Client: The target is a histidine kinase from Alphaproteobacteria, possibly just one domain of it: MRGTLIAGGMLAFAAAFGAALWYFQTVYWYRPVALDPAAGIGVPMEGTSDPAEAAALAVTLVRLSDGQPEVIPVEDFRATNAPTSPIKLRACFRVPFSLAHLTEAYRLYEGATPLKGPGWFDCFDYAQLTRDLEDGTALAFLAAPDVADGVDRVVAVYPDGRAYMWQQLRPGAFADGG

My starting binder is an antibody Fv, numbered sequentially along each chain: VH: QVQLQESGPGLVKPSETLSLTCTVSGGSIKESFTFWGWIRQPPGKGLEWIGSILYSGIPFYNPSLKSRVTISVDTSKNQFSLKMNSMTAADTAVYYCARSSYEYDSSRNYYIPRGFDYWGQGTLVTVSS VL: QSALTQPPSVSGAPGQRVAISCTGSSANIGAGYYVHWYQQLPRTAPKLLIYGNDKRPSGVPDRFSGSQSGTSASLVITGLQPEDEADYFCQSYDRSLVAAVFGTGTKVTVL

Here is the predicted structure of the unmutated complex.
Amino acid sequence: MRGTLIAGGMLAFAAAFGAALWYFQTVYWYRPVALDPAAGIGVPMEGTSDPAEAAALAVTLVRLSDGQPEVIPVEDFRATNAPTSPIKLRACFRVPFSLAHLTEAYRLYEGATPLKGPGWFDCFDYAQLTRDLEDGTALAFLAAPDVADGVDRVVAVYPDGRAYMWQQLRPGAFADGG
Amino acid sequence: QVQLQESGPGLVKPSETLSLTCTVSGGSIKESFTFWGWIRQPPGKGLEWIGSILYSGIPFYNPSLKSRVTISVDTSKNQFSLKMNSMTAADTAVYYCARSSYEYDSSRNYYIPRGFDYWGQGTLVTVSS
Amino acid sequence: QSALTQPPSVSGAPGQRVAISCTGSSANIGAGYYVHWYQQLPRTAPKLLIYGNDKRPSGVPDRFSGSQSGTSASLVITGLQPEDEADYFCQSYDRSLVAAVFGTGTKVTVL
Repeated sequence: MRGTLIAGGMLAFAAAFGAALWYFQTVYWYRPVALDPAAGIGVPMEGTSDPAEAAALAVTLVRLSDGQPEVIPVEDFRATNAPTSPIKLRACFRVPFSLAHLTEAYRLYEGATPLKGPGWFDCFDYAQLTRDLEDGTALAFLAAPDVADGVDRVVAVYPDGRAYMWQQLRPGAFADGG
Repeated sequence: QVQLQESGPGLVKPSETLSLTCTVSGGSIKESFTFWGWIRQPPGKGLEWIGSILYSGIPFYNPSLKSRVTISVDTSKNQFSLKMNSMTAADTAVYYCARSSYEYDSSRNYYIPRGFDYWGQGTLVTVSS
Repeated sequence: QSALTQPPSVSGAPGQRVAISCTGSSANIGAGYYVHWYQQLPRTAPKLLIYGNDKRPSGVPDRFSGSQSGTSASLVITGLQPEDEADYFCQSYDRSLVAAVFGTGTKVTVL
């Protein structure tokens, strides 16, 4: 009887601790990110411990001609980020450009590996996006390099104008001159 | 060394469909950041881009020709193809397949488009009844 | 009208300098798209000569140089050789046409 009560109490504590951990990792720290074409290219909320801090970013693509980020117009922008690491940004939107224009004007991104977003941010399906990038249904572009040390911002674009944005570690060859 | 070879009929009747195939050797058609293109040249005249297919299989077409052009890839045969409907005498030309890729630019420290760096020998297609 | 215009012909004696212009617009070269140049010897396929405005592929002699300014580009051949007698085409992208575009072509004659 006493062993049953102790085992039951330990199980209840583990469940409550797991639920609290889940809540903080998937809900509490995530905040919306607003679209602001005048914002800098830095990571929203990067380096802040204050989850209430307002966040905005401009959507950019890096031009082939000079390697500089260019703010692009987007529609239906929804985004979320958390300050817990530089790879938590997720966004869904539409771009008003053909893939033909994009591939001639902006840098393609090799080694795009979309990362899982919070489950409640359901416009961002990383598993489907990964398959579509692998089979060529969508193309990845460099949105902004080095938004944090060794972290790139990446935009995937579909032929119909759907687009998805995340941040990832730069795919790692031991490139000389890095 | 990447090599490209066009194959297909040299004579097509008016209103019929042209079908050409480009066979790629010395490299893979699925090579990353590579575009596979079709360009034509009427005798004694300049070059016209018909369309390209991206390494991932997405085709891009010249809008002036898009309504009658299809470009496709057969990765099992390492080939890409051009289909052009409703041929007329104005479509008489040498048809080239070509590869476009990226080259590292040390002054920019990233890869830039290189243009069409490998071309097939070309095949003359005559549209005549 | 062609999106990229070139003079129909230029000529020079061996050892001389010739320049070939490629005149575009704000929809192509003026929008920052790269210019590539091709050499086409008689009855052969075009060969890439210059890419990215001014870059030479391996194996292209350094007497060939390219440049871009404003809405135009230029190919310069210094020390003209008999084997340089060919047709030359520029190529870029035009965002209004949504297409890769080639210049009208220039025949270089070596006197």

Where does it sit?

Consultant: On the target's helical stretch from Leu99 to Ala105, the following loop through Glu110, and patches around Leu64 and Leu139. All structures and binding changes here are computed, and no measurement confirms them.

Client: VH Pro113, in CDR-H3, touches target Leu64, and VL Val98, in CDR-L3, grazes target Ser98. What would you expect from Pro113 to Leu together with Val98 to Asp?

Consultant: Expect much stronger binding; this mutant becomes the reference, the best design so far. Leu113 rests against target Glu104, and Asp98 hydrogen-bonds to Ser98. Either could help, and their effects cannot be separated.

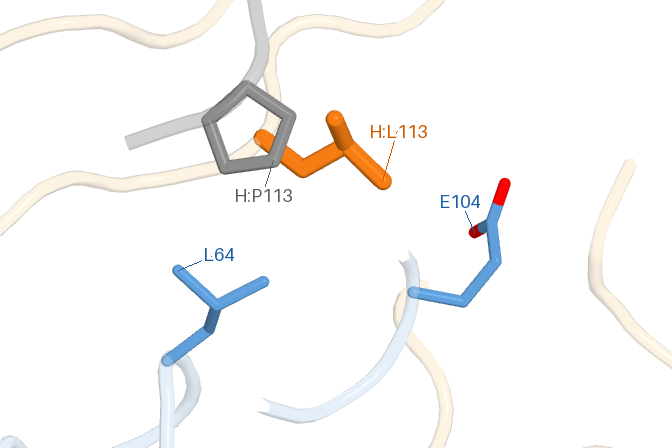
VH Pro113 to Leu near target Leu64 and Glu104, with the old side chain gray, the new one orange and target residues blue. In every panel, a dashed line is a polar contact in that particular model; the text follows the consensus of the predictions, so the two can differ.

Client: VH Leu54, in CDR-H2, lies against target Leu139. Would Leu54 to Ile bind better or worse than the reference?

Consultant: Worse, by prediction, so Leu stays. Ile still meets Leu139, and the contacts don't explain the loss. Branching nearer the backbone may fit less comfortably.

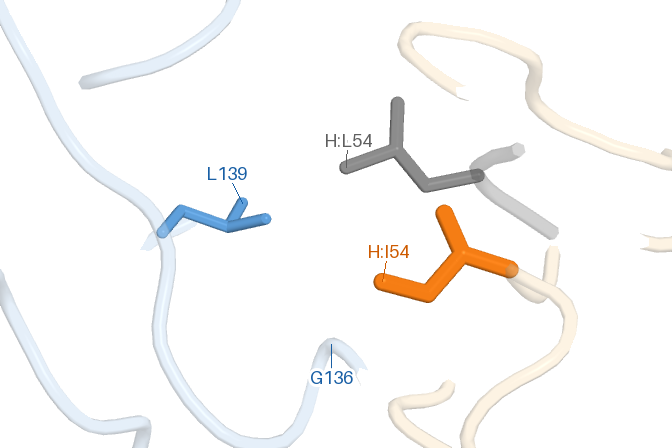
VH Leu54 to Ile, with target Gly136 and Leu139.

Client: VH Phe60, also in CDR-H2, covers target Leu99, Ala100 and Thr103. Is Phe60 to Tyr predicted to be an improvement?

Consultant: No, a large step backward. Tyr keeps the same neighbours, but its hydroxyl gains no hydrogen bond to the target. Burying it against this mostly nonpolar patch may be costly.

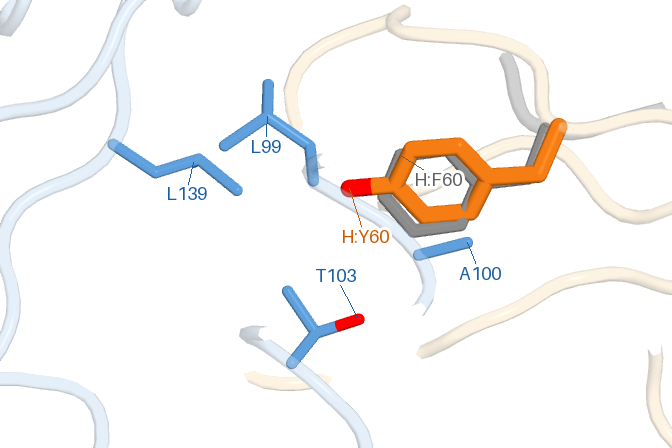
VH Phe60 to Tyr, with target Leu99, Ala100, Thr103 and Leu139.

Client: VH Leu113 leans on target Glu104. Is binding preserved with Leu113 to Lys?

Consultant: Preserved and improved in the model, making this the reference. Lys forms a salt bridge with Glu104, although VL Tyr34 loses some contact with target Leu64. A positive charge probably suits that carboxylate better than a hydrocarbon does.

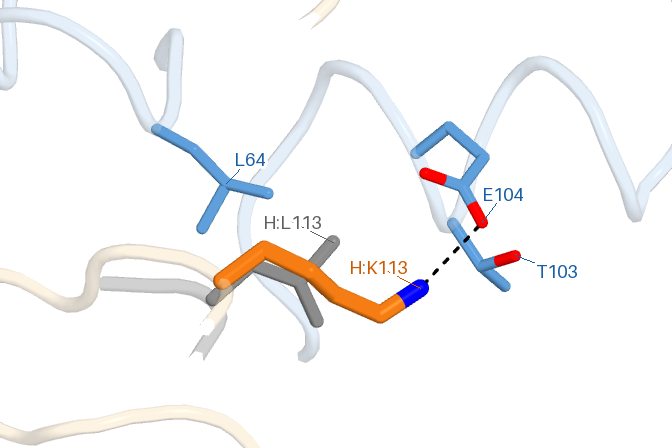
VH Leu113 to Lys, with target Leu64, Thr103 and Glu104.

Client: VL Tyr93, in CDR-L3, touches target Ala100, His101 and Glu104, and hydrogen-bonds to the His101 backbone. How does Tyr93 to Arg affect the favourability of binding?

Consultant: The predicted favourability drops sharply, so Tyr stays. The mutant cannot be placed reliably on the target, leaving its contacts unknown. The ring's fit against the helix may be hard to replace.

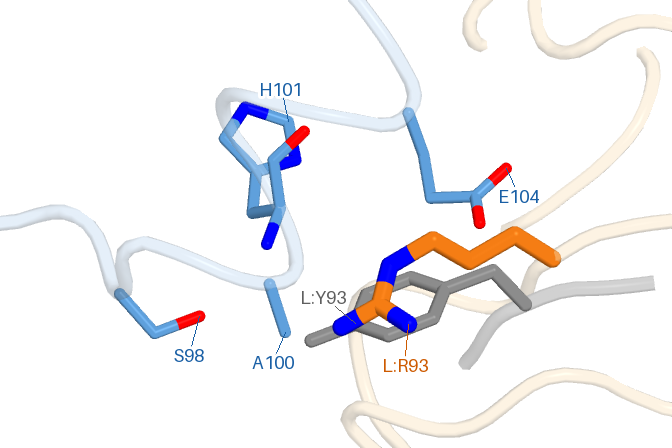
VL Tyr93 to Arg, with target Ser98, Ala100, His101 and Glu104.

Client: VH Tyr111, in CDR-H3, lies against target Arg107. Say what Tyr111 to Trp does to the interaction.

Consultant: It loosens the modelled interaction and is dropped. Trp still meets Arg107, while VL Tyr33 gains target Ala105 and VH Ile58 loses target Ala138. The larger ring may nudge the fit, but the contacts give no clear cause.

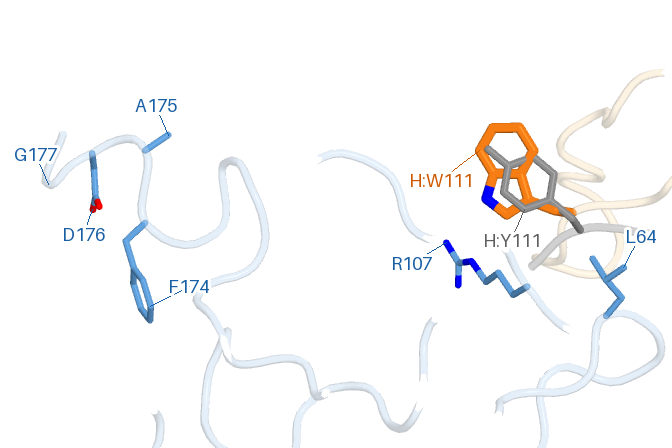
VH Tyr111 to Trp, with target Leu64, Arg107 and Phe174 through Gly177.

Client: VH Tyr102, in CDR-H3, touches target Leu64 and Leu108 and hydrogen-bonds to the Thr103 backbone. What would you expect from Tyr102 to Gln?

Consultant: Expect stronger binding, probably; this becomes the reference. Gln keeps those contacts and adds hydrogen bonds to the target backbone at Tyr106 and Leu108. Its amide both donates and accepts, which seems to suit the backbone exposed after the helix. VH Arg108 also gains a hydrogen bond to the backbone of target Ser65.

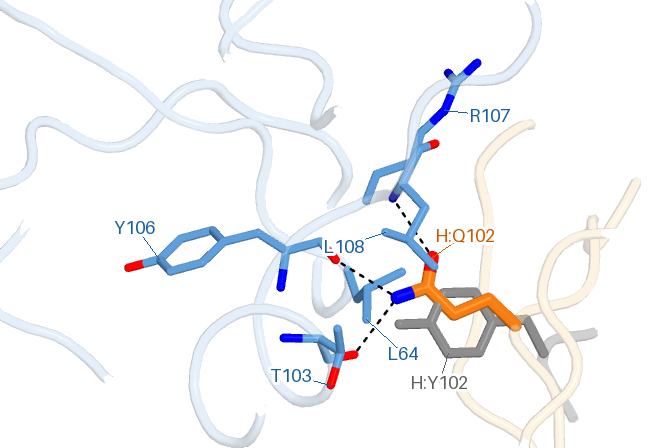
VH Tyr102 to Gln, with target Leu64, Thr103, Tyr106, Arg107 and Leu108.

Client: VL Gly32, in CDR-L1, has no lasting contact with the target. Would Gly32 to Arg bind better or worse?

Consultant: Neither; it is predicted to bind about the same, so Gly stays. Arg forms a salt bridge with target Glu70 but also approaches target Arg63. Attraction and repulsion may cancel.

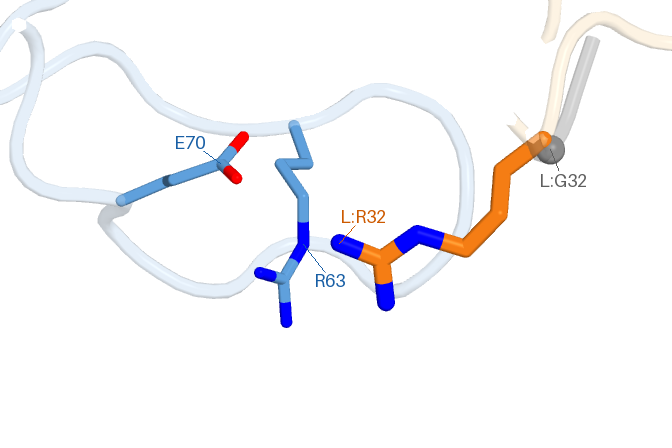
VL Gly32 to Arg, with target Arg63 and Glu70.

Client: VH Tyr110, in CDR-H3, lies along target Ser65, Asp66 and Gly67, hydrogen-bonding to the Ser65 backbone. Is Tyr110 to Asn predicted to be an improvement?

Consultant: No, roughly equal, and the reference stands. Asn bonds to the backbone of target Leu64 instead, and VH Ser32 gains a hydrogen bond to target Glu110. These may offset losing the ring.

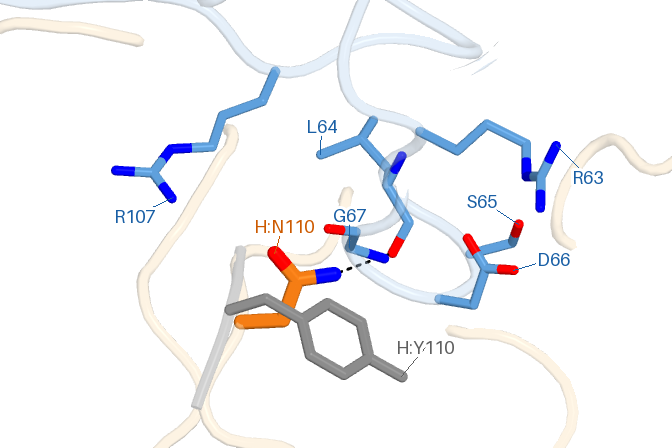
VH Tyr110 to Asn, with target Arg63 through Gly67 and Arg107.

Client: VH Gln102 touches target Leu64 and Leu108 and bonds to the backbone at Thr103, Tyr106 and Leu108. Is binding preserved with Gln102 to Glu?

Consultant: No, predicted binding is reduced, so Gln stays. Glu retains only the Leu64 contact. Despite its similar shape, a charged carboxylate cannot donate hydrogen bonds to backbone carbonyls, which likely explains the loss.

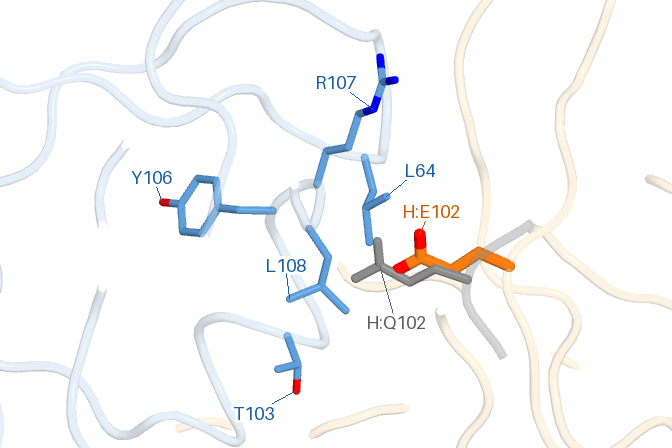
VH Gln102 to Glu, with target Leu64, Thr103, Tyr106, Arg107 and Leu108.

Client: VL Tyr33, in CDR-L1, touches target His101 and Glu104 and hydrogen-bonds to His101. How does Tyr33 to Asn affect the favourability of binding?

Consultant: It is essentially unaffected in the model, and Tyr stays. Asn makes no persistent contact, while VL Arg95 comes against His101. Either that compensates or the ring contributes little.

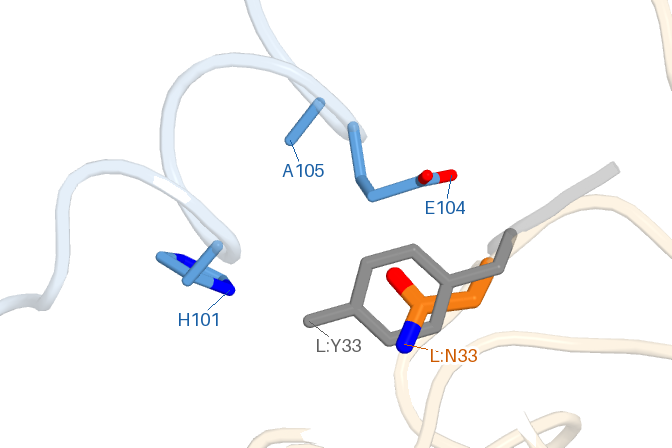
VL Tyr33 to Asn, with target His101, Glu104 and Ala105.

Client: VH Ser56, in CDR-H2, touches target Gly136, and VH Tyr110 lines target Ser65 through Gly67. Say what Ser56 to Tyr together with Tyr110 to Trp does.

Consultant: The pair loosens the predicted interaction and is dropped. Tyr56 reaches target Asp135 as well as Gly136. Trp110 touches target Val62, Leu64, Gly67 and Arg107 and bonds to the Arg63 and Leu64 backbone, while VH Ile58 trades target Leu99 for Thr137. The added bulk may disturb the fit, but neither edit can be blamed alone.

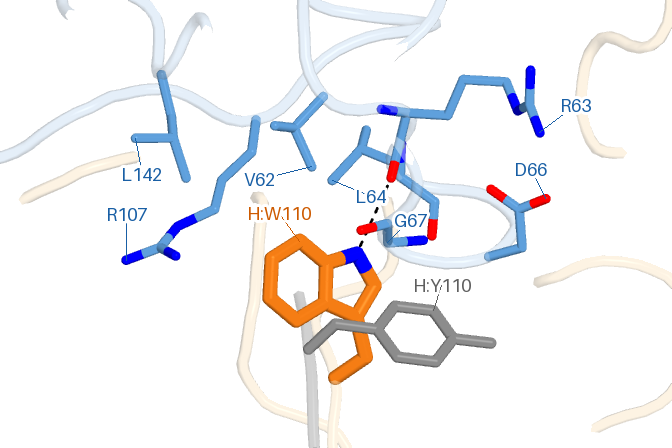
VH Tyr110 to Trp, with target Val62, Arg63, Leu64, Gly67 and Arg107.

Client: Back at VL Tyr33, against target His101 and Glu104, what would you expect from Tyr33 to Arg?

Consultant: Expect roughly unchanged binding, so the reference stands. Arg finds no stable partner, even with Glu104 nearby. Together with the Asn mutant, this suggests the ring is dispensable.

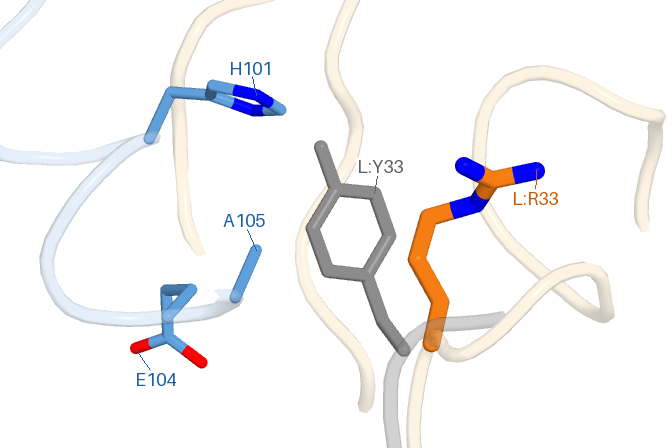
VL Tyr33 to Arg, with target His101, Glu104 and Ala105.

Client: VH Tyr111 still rests on target Arg107. Would Tyr111 to Arg bind better or worse?

Consultant: Far worse, by prediction. Arg forms a salt bridge with target Glu110 and a backbone-to-backbone hydrogen bond with Leu108, but the binder shifts, and VH Phe33 loses its hold on target Leu108, Tyr109 and Glu110. Since Trp also does worse, Tyr may have the size and neutrality that suit Arg107.

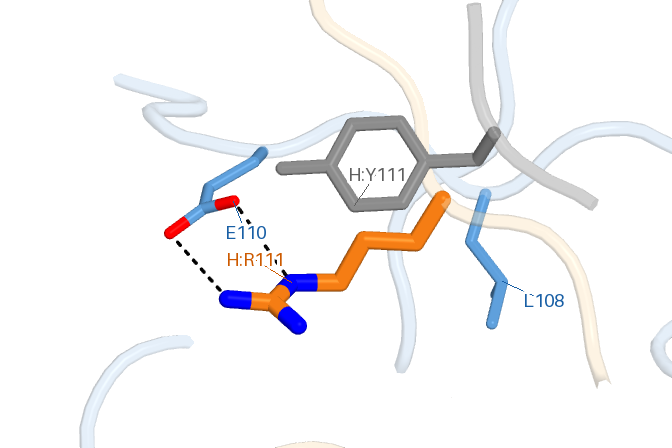
VH Tyr111 to Arg, with target Leu108 and Glu110 and the old binder laid onto the new pose.

Client: Which design is best overall?

Consultant: The one carrying VH Tyr102 to Gln, VH Pro113 to Lys and VL Val98 to Asp. It is predicted to bind far better than the start, with a confidently modelled interface: VH: QVQLQESGPGLVKPSETLSLTCTVSGGSIKESFTFWGWIRQPPGKGLEWIGSILYSGIPFYNPSLKSRVTISVDTSKNQFSLKMNSMTAADTAVYYCARSSQEYDSSRNYYIKRGFDYWGQGTLVTVSS VL: QSALTQPPSVSGAPGQRVAISCTGSSANIGAGYYVHWYQQLPRTAPKLLIYGNDKRPSGVPDRFSGSQSGTSASLVITGLQPEDEADYFCQSYDRSLDAAVFGTGTKVTVL

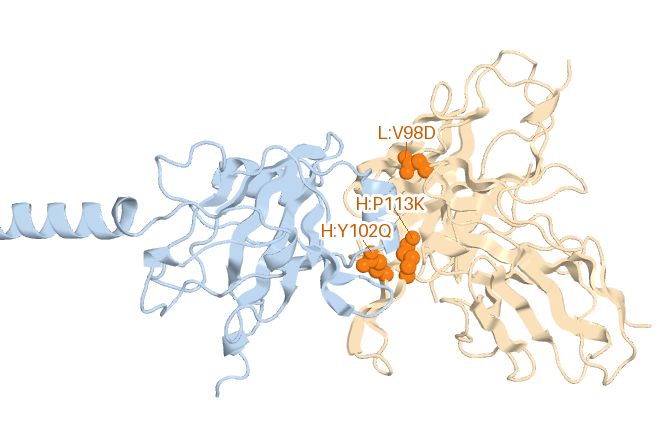
The final complex, target pale blue and binder pale orange, with side chains that differ from the start as orange spheres.

Client: What does this target want from a binder?

Consultant: The predictions favor a neutral amide at VH 102 for the target backbone from Thr103 to Leu108, and Lys at VH 113 for target Glu104. They favor Phe at VH 60 and Tyr at VL 93 against the helix, Tyr at VH 111 against target Arg107, and Leu at VH 54 against target Leu139. VL Asp98 pairs with target Ser98, though its own contribution is unknown. VL 32, VL 33 and VH 110 tolerate the single edits tried, without gain.

The predictions argue against a hydroxyl at VH 60, Ile at VH 54, an acid at VH 102, Arg at VL 93, Arg or Trp at VH 111, and enlarging VH 56 and 110 together. A new salt bridge appears worthwhile only when it avoids like charges and leaves the surrounding fit intact.